Designing a nanobody against holo-[acyl-carrier-protein] synthase

The target is holo-[acyl-carrier-protein] synthase from Actinomycetota, or possibly one domain of it: MIPVAVGTDVVEVDRIRRALDRTPTLEARVFTSDEIAYCRAAREPWQRFAARWAAKEAVIKCLGGGLPGLDPHGIEVAHLADGAPTVRLSGDVRRRAEERGIERWLVSLSHERTVATATAIALAAM

The starting nanobody, numbered sequentially along its chain, is: EVQLVESGGGLVQAGGSLRLSCVASGIDLSVFSMAWYRQPPGNERDWVATIFPGDTEYADSVKGRFTVSRDNAKNTLYLQMNSLEPEDTATYYCWDRWLDIWGQGTLVTVSS

The predicted pose of the binder on its target:
């Protein structure tokens, strides 16, 4: 497995909070029901939402920002059995990643009260 | 209601410059990744550039000639086009990835 792309993103937590508050349909449009449940289980859900937003942007950067049909909803941040974060791709996003020979993703998310960041690495066989 | 409205298109001679605007309403532009696309006459839409909140990517065909920027106070995305060539003739569209919303487009014609 070799790395073929890396993407990173940084977002302000309060900007994500305000965007979700201002546009009520945005939450369900961007985040899967499992992601929403995970984020809202926290007393302070906004860092978790912001970190997932950053992760979706990081994956999109790996695939190339010029591809229409890279729906952020199709980029789900999930957890492995050991609690480590991972991404699951669906729909057109998965199809585009497969067309590029991408078989695996490494992802890291971090946040503080005001800032969230994520890094994604796309891995291909060869 | 979320709307994107492009403007600034027109006729320009090869080698010239033009700045396009995309005014957003109903969203805070600073949070969203946005893109410019163009559709040459009789052809499919081609990607031009994407602006993320902290980064910008360009198609190879426009690198060094086109610059995307945003003015958060005016909630406006810009495309500065320099060293224009007849191949740049197209209708230019702005697009919001997160909401999958397109503007109506603005026509740029580059004459030789």
């Amino acid at each position: 497995m070799i790395p073929v792309a890396v993407g990173t993103d940084v977002v302000e937590v309060d900007r994500i909070r305000r965007a979700l508050d201002r546009t009520p349909t945005l939450e369900a449009r961007v985040f899967t029901s499992d992601e929403i449940a995970y984020c809202r289980a926290a007393r302070e859900p906004w860092q978790r939402f912001a970190a997932r937003w950053a992760a979706k942007e990081a994956v999109i950067k790996c695939l190339g920002g010029g591809l229409p049909g890279l729906d952020p909803h199709g980029i789900e941040v999930a957890h492995l059995a050991d609690g480590a974060p991972t991404v699951r791709l669906s729909g057109d996003v998965r199809r585009r990643a497969e067309e590029r020979g991408i078989e695996r993703w490494l992802v890291s998310l971090s946040h503080e009260r005001t800032v969230a960041t994520a890094t994604a690495i796309a891995l291909a066989a060869m | 209601e979320v709307q994107l409205v492009e403007s600034g298109g027109g006729l320009v001679q090869a080698g010239g410059s033009l700045r396009l605007s995309c005014v957003a309403s109903g969203i805070d532009l600073s949070v969203f990744s946005m893109a410019w696309y163009r559709q040459p006459p009789g052809n499919e839409r081609d990607w031009v550039a994407t602006i993320f909140p902290g980064d910008t990517e360009y198609a190879d065909s426009v690198k060094g000639r086109f610059t995307v920027s945003r003015d958060n106070a005016k909630n406006t995305l810009y495309l500065q086009m320099n060293s224009l060539e007849p191949e740049d003739t197209a209708t230019y569209y702005c697009w919001d990835r997160w909401l999958d919303i397109w503007g109506q487009g603005t026509l740029v014609t580059v004459s030789s």

All structures and binding outcomes here are model predictions, not measurements.

Problem 1. The binder's P53, in CDR2, has no steady target contact. What does P53S do?

Solution. It is predicted to stabilize the complex and becomes the incumbent, the best design so far. Serine hydrogen-bonds to target D9 and the V10 backbone, which proline cannot do. This apparently outweighs a lost bond between binder W98 and target E57.

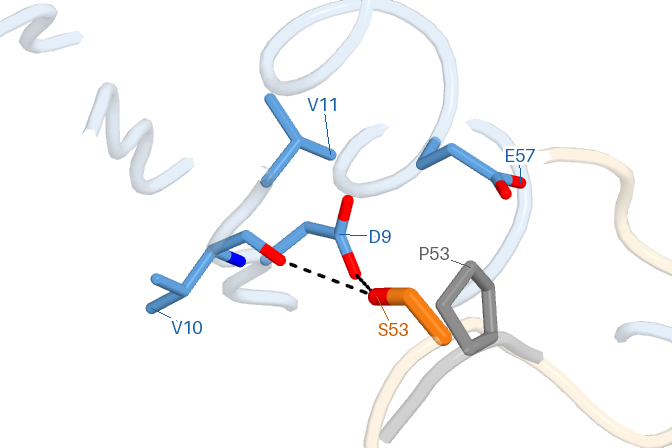
P53S near target D9, V10, V11 and E57, with the old side chain gray, the new one orange and target residues blue. The close-ups each come from a single predicted structure, whose polar contacts are dashed; the discussion ignores those that don't recur across predictions.

Problem 2. Binder D28 grazes target R22, and D55 forms a salt bridge with target K61. In CDR3, R97 lies against target I60 and L70 and hydrogen-bonds to the G65 and L67 backbones. How do D28T, D55I and R97S fare together?

Solution. The design is far less likely to bind, by the model, which finds no reliable pose. Losing arginine's backbone bonds is a plausible cause, though this round isolates nothing.

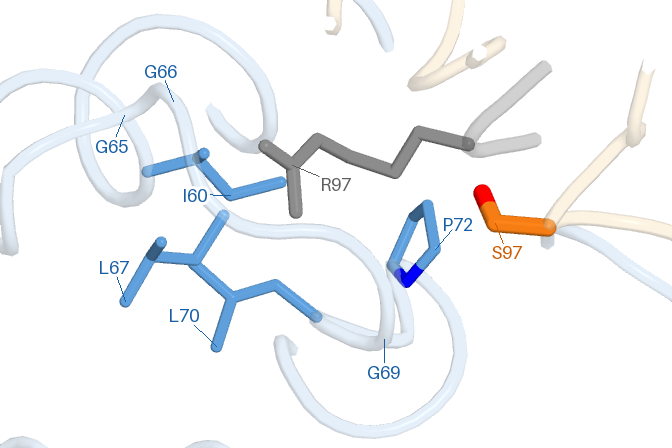
R97S beside target I60, G65, L67, L70 and P72.

Problem 3. In CDR1, S30 hydrogen-bonds to target R15, and S33 to target E57. What follows from S30A with S33P?

Solution. The prediction hardly moves, and the incumbent stays. A30 only brushes R15, while P33 rests against target E57, which gains a bond from binder S53. The original bonds seem dispensable or compensated.

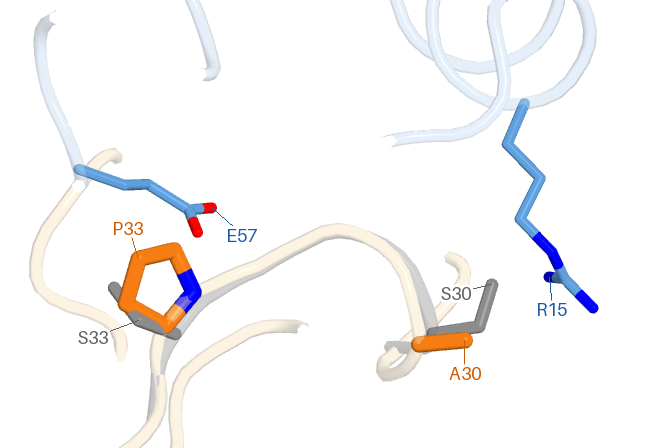
S30A and S33P with target R15 and E57.

Problem 4. L99 in CDR3 contacts target L26, and its backbone hydrogen-bonds to target R29. How does L99D compare?

Solution. It is expected to be a weaker binder. Aspartate forms a salt bridge with R29 but gives up the L26 contact, and CDR2 bonds rearrange. An exposed charge pair probably repays less than hydrophobic packing here.

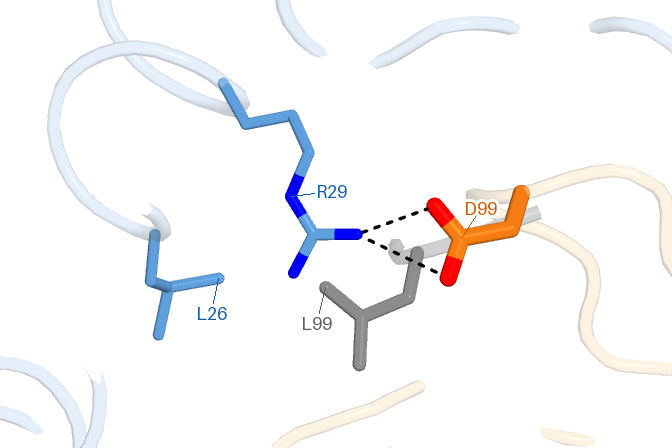
L99D beside target L26 and R29.

Problem 5. Binder D28 lightly touches target R22, and S33 bonds to target E57. What about D28L with S33L?

Solution. The pair falls far behind in the prediction, without a dependable pose. Since compact proline was tolerated at 33, leucine may be too large, but D28L could also contribute.

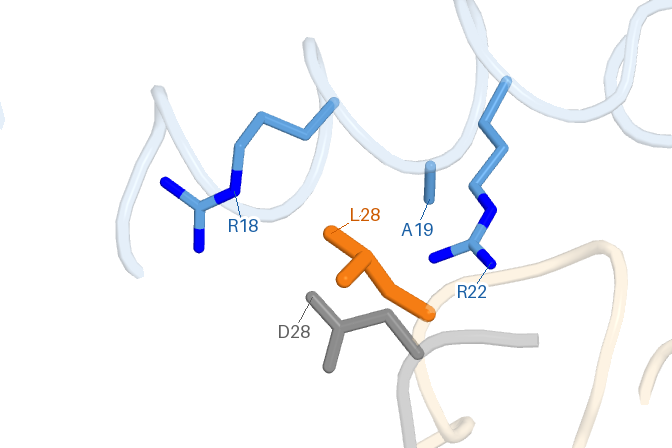
D28L near target R18, A19 and R22.

Problem 6. In CDR1, F32 sits against target L26 and W53. In CDR2, the binder's own E57 hydrogen-bonds to the target G65 backbone. What do F32Y and E57M do?

Solution. Together they are expected to help, and both enter the incumbent. Y32 keeps the ring's contacts, M57 lies along target K61 and G64, and binder W98 regains its bond to target E57. Methionine may suit lysine's hydrocarbon stem, but the credit cannot be divided.

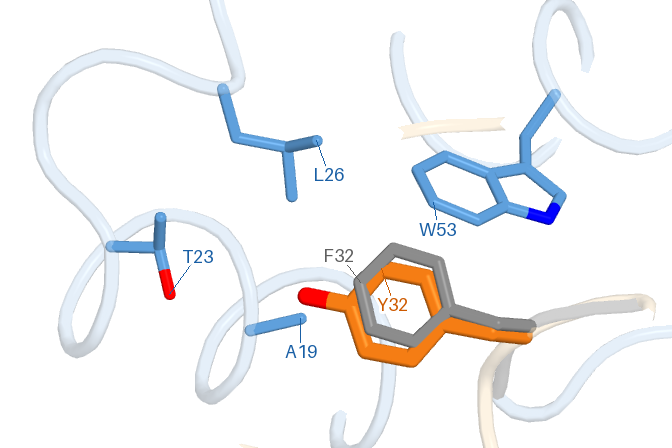
F32Y among target A19, T23, L26 and W53.

Problem 7. Binder G26 skims target R22, and D55 pairs with target K61. W98 in CDR3 nestles among target V30, W53, K56, E57 and P72, with bonds to R29 and E57. How do G26W, D55Y and W98R fare?

Solution. The model makes binding far less likely and yields no trustworthy pose. Arginine probably fills the tryptophan's pocket poorly, although the two added aromatics may also interfere.

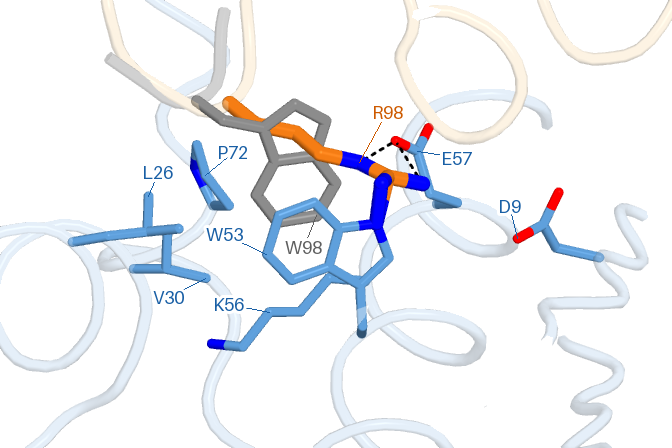
W98R amid target V30, W53, K56, E57 and P72.

Problem 8. Binder V31 contacts target R15, A19 and W53; S53 bonds to the target V10 backbone; and D100 grazes target R29. What comes of V31I, S53F and D100N?

Solution. They are predicted to destabilize the complex. I31 loses target W53, F53 trades its hydrogen bond for packing on target V11 and R15, and N100 has no steady partner. The lost contacts may matter more than the added bulk.

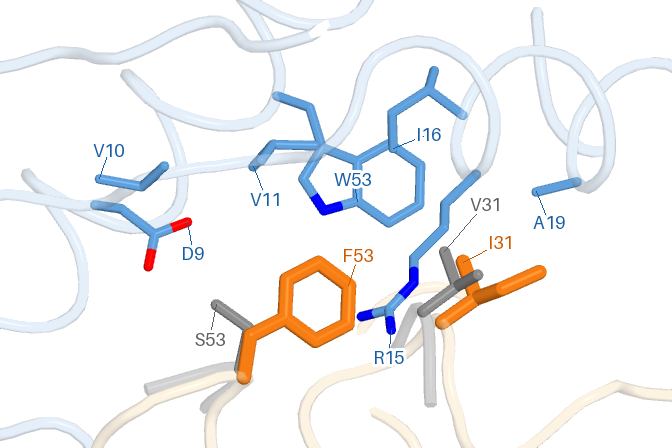
V31I and S53F near target V10, V11, R15, A19 and W53.

Problem 9. L29 in CDR1 has no lasting target contact. Does L29I matter?

Solution. The prediction is essentially level, so it is not kept. Isoleucine also stays off the target, though binder V31 gains contact with target I16.

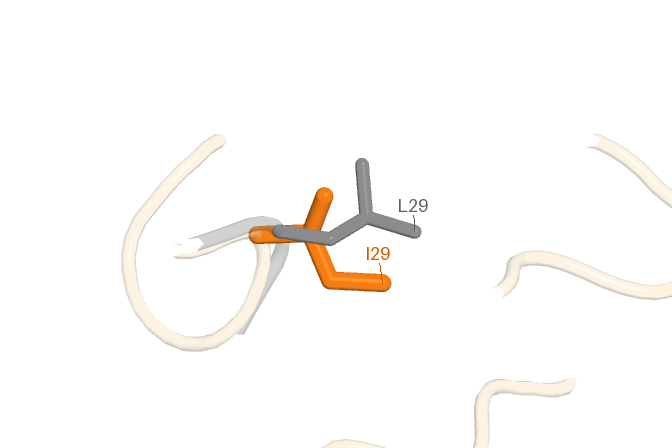
L29I, with no target residue close enough to draw.

Problem 10. Binder S30 bonds to target R15. R97 lies against target I60 and P72 and bonds to the G65 and L70 backbones. What happens with S30D and R97D?

Solution. The result is expected to be a much weaker binder. D30 forms a salt bridge with R15, but D97 scarcely reaches L70, and framework W47 leaves target G65 and G66. Position 97 is the likelier culprit, since aspartate cannot donate hydrogen bonds to the loop's carbonyls.

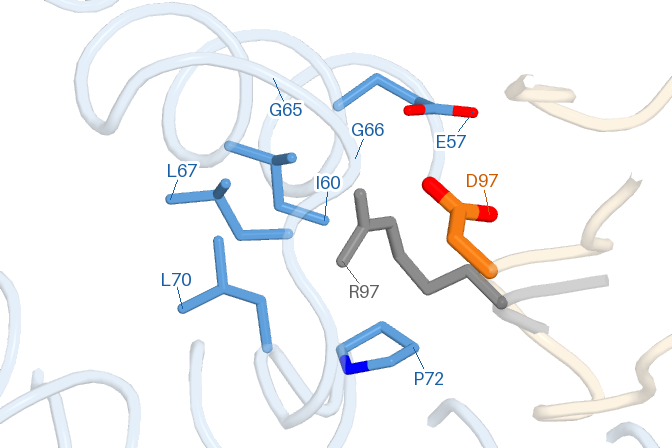
R97D beside target I60, G65, G66, L70 and P72.

Problem 11. D55 in CDR2 forms a salt bridge with target K61. What does D55S change?

Solution. Predicted binding is about the same, and the incumbent stands. Serine hardly meets K61, so the bridge seems to add little, and its loss alone is unlikely to explain rounds 2 and 7.

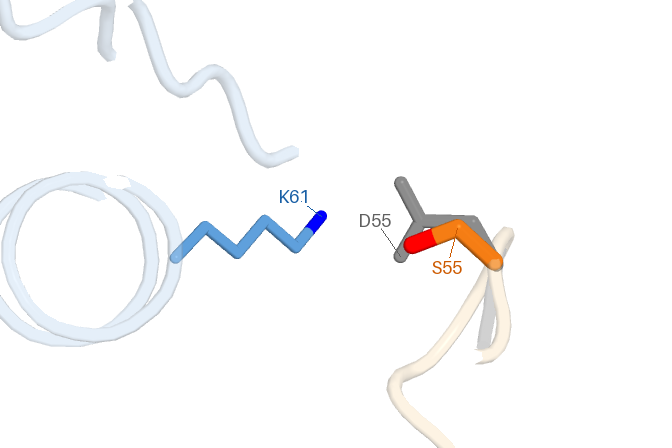
D55S beside target K61.

Problem 12. Binder S33 hydrogen-bonds to target E57. How does S33K fare?

Solution. It is expected to hurt badly. Lysine only brushes target E57 and G65, while binder W47 and T50 lose their hold on the target's G65–G66 loop. A long side chain probably crowds this spot, despite its complementary charge.

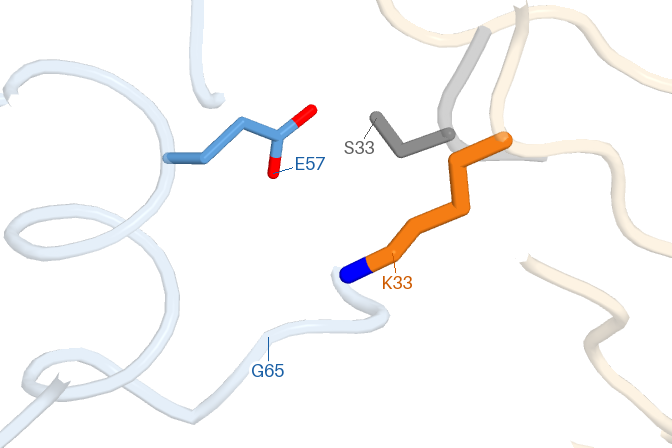
S33K near target E57 and G65.

Problem 13. Binder S53 bonds to the target V10 backbone, R97 to the G65 and L70 backbones, and D100 skims target R29. What do S53P, R97K and D100H do?

Solution. They come out far behind in the prediction. K97 pairs with target E57 and H100 bonds to target D71, but the backbone bonds from 53 and 97 vanish. Reversing round 1 probably costs something, and lysine may be unable to replace arginine's branched set of donors.

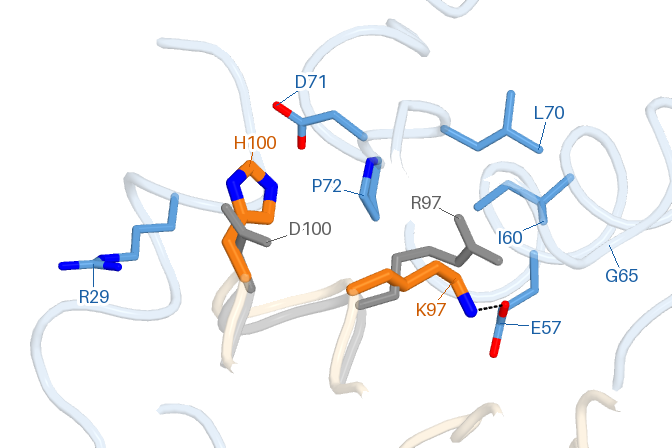
R97K and D100H near target R29, E57, G65, L70 and D71.

Problem 14. Binder Y32 rests on target L26 and W53, and D55 pairs with target K61. How do Y32D and D55T compare with the incumbent?

Solution. They are predicted to destabilize the complex greatly. D32 barely reaches W53, and T55 barely reaches K61. Because D55S was neutral, replacing the ring with a charge on a hydrophobic patch is the likelier cause.

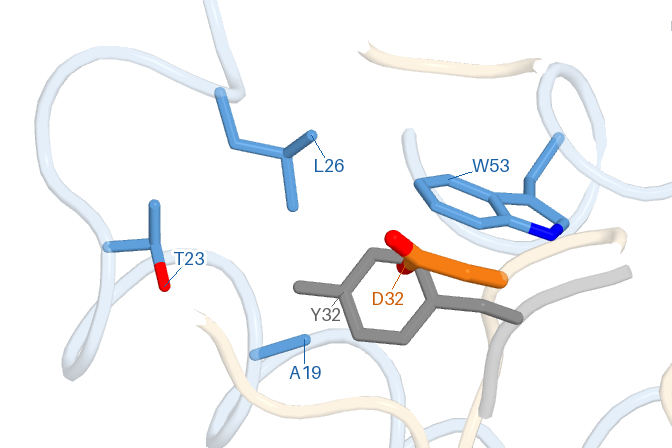
Y32D among target A19, T23, L26 and W53.

Problem 15. Binder L29 and G54 lack steady target contacts, while S30 bonds to target R15. What follows from L29I, S30D and G54S?

Solution. This is expected to be a stronger binder, and all three join the incumbent. D30 forms salt bridges with target R15 and R18, S54 bonds to target D9, and binder D28 pairs with target R22. Y32 shifts from target W53 to A19, and binder S33 and W98 lose their bonds to target E57. I29 remains off the target and was neutral alone, so the new polar contacts probably explain the gain.

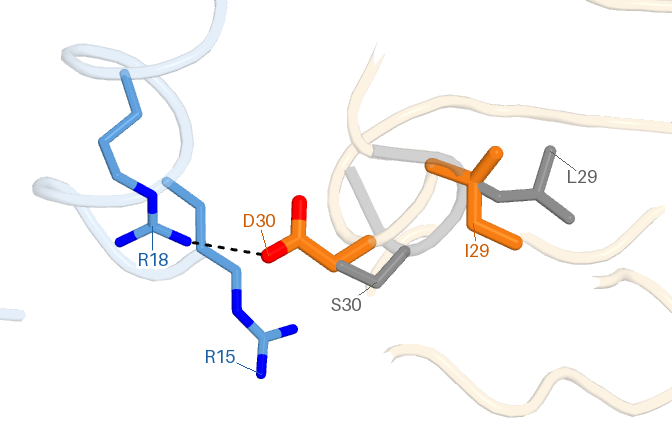
S30D and L29I, with target R15 and R18.

Problem 16. Binder D30 pairs with target R15 and R18, and W98 fills the pocket around target V30, W53 and K56. What about D30W with W98Y?

Solution. Binding becomes less likely, by the model. W30 leans on R15 without salt bridges, and Y98 bonds to target W53 and E57 but loses K56. Either the missing charge or the smaller ring could be responsible.

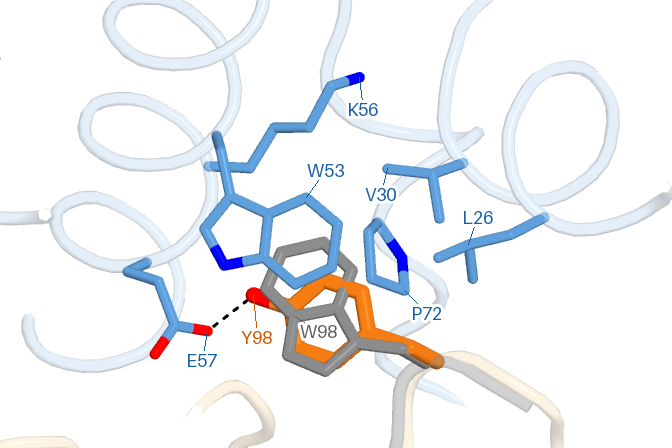
W98Y amid target V30, W53, K56, E57 and P72.

Problem 17. Binder D30 bridges target R15 and R18, while S53 touches target V11 and bonds to target E57. How do D30Y and S53I fare?

Solution. The pair comes out behind in the prediction. Y30 and I53 keep packing against R15 and V11, but the polar bonds disappear, and binder W95 leaves target P68. Packing alone seems a poor exchange here.

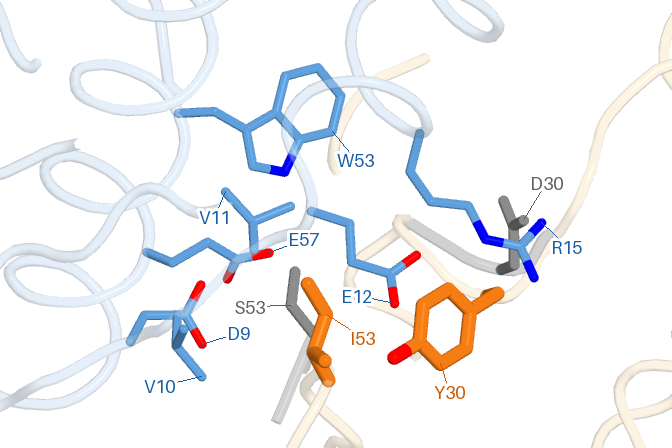
D30Y and S53I near target V11, R15 and E57.

The best design is that of round 15, carrying L29I, S30D, F32Y, P53S, G54S and E57M. It is predicted to be a much stronger binder than the start, with a confidently modelled interface: EVQLVESGGGLVQAGGSLRLSCVASGIDIDVYSMAWYRQPPGNERDWVATIFSSDTMYADSVKGRFTVSRDNAKNTLYLQMNSLEPEDTATYYCWDRWLDIWGQGTLVTVSS

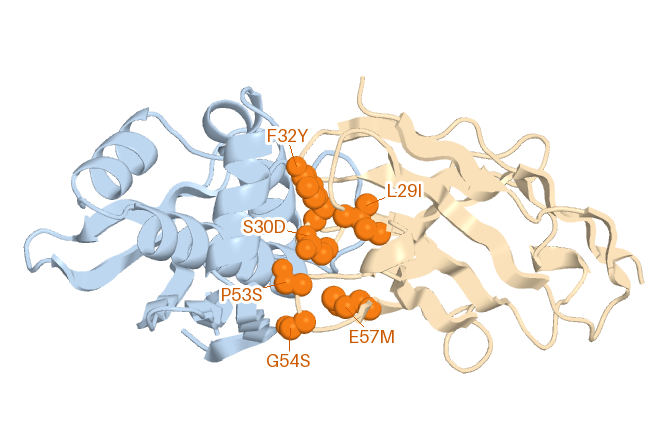
The final complex, with the target pale blue, the binder pale orange and the changed side chains as orange spheres.

The predictions favor a binder that covers the target's helical hydrophobic patch with W98, L99, V31 and an aromatic ring at 32. They favor R97 bonding to the backbone of the target's G65–L70 loop, supported by binder Y37, W47, T50 and W95, which were never varied. Around this core, they favor aspartate at 30 facing target R15 and R18, small hydroxyl side chains at 53 and 54 near the target's D9–V11 strand, and methionine at 57 against target K61. Much of this evidence comes from combined substitutions.

The predictions disfavor long side chains at binder position 33, charges in place of the hydrophobic residues at 32, 98 and 99, bulky nonpolar residues at 53, and replacing R97, even with lysine. A new salt bridge is not expected to make up for lost packing or backbone hydrogen bonds.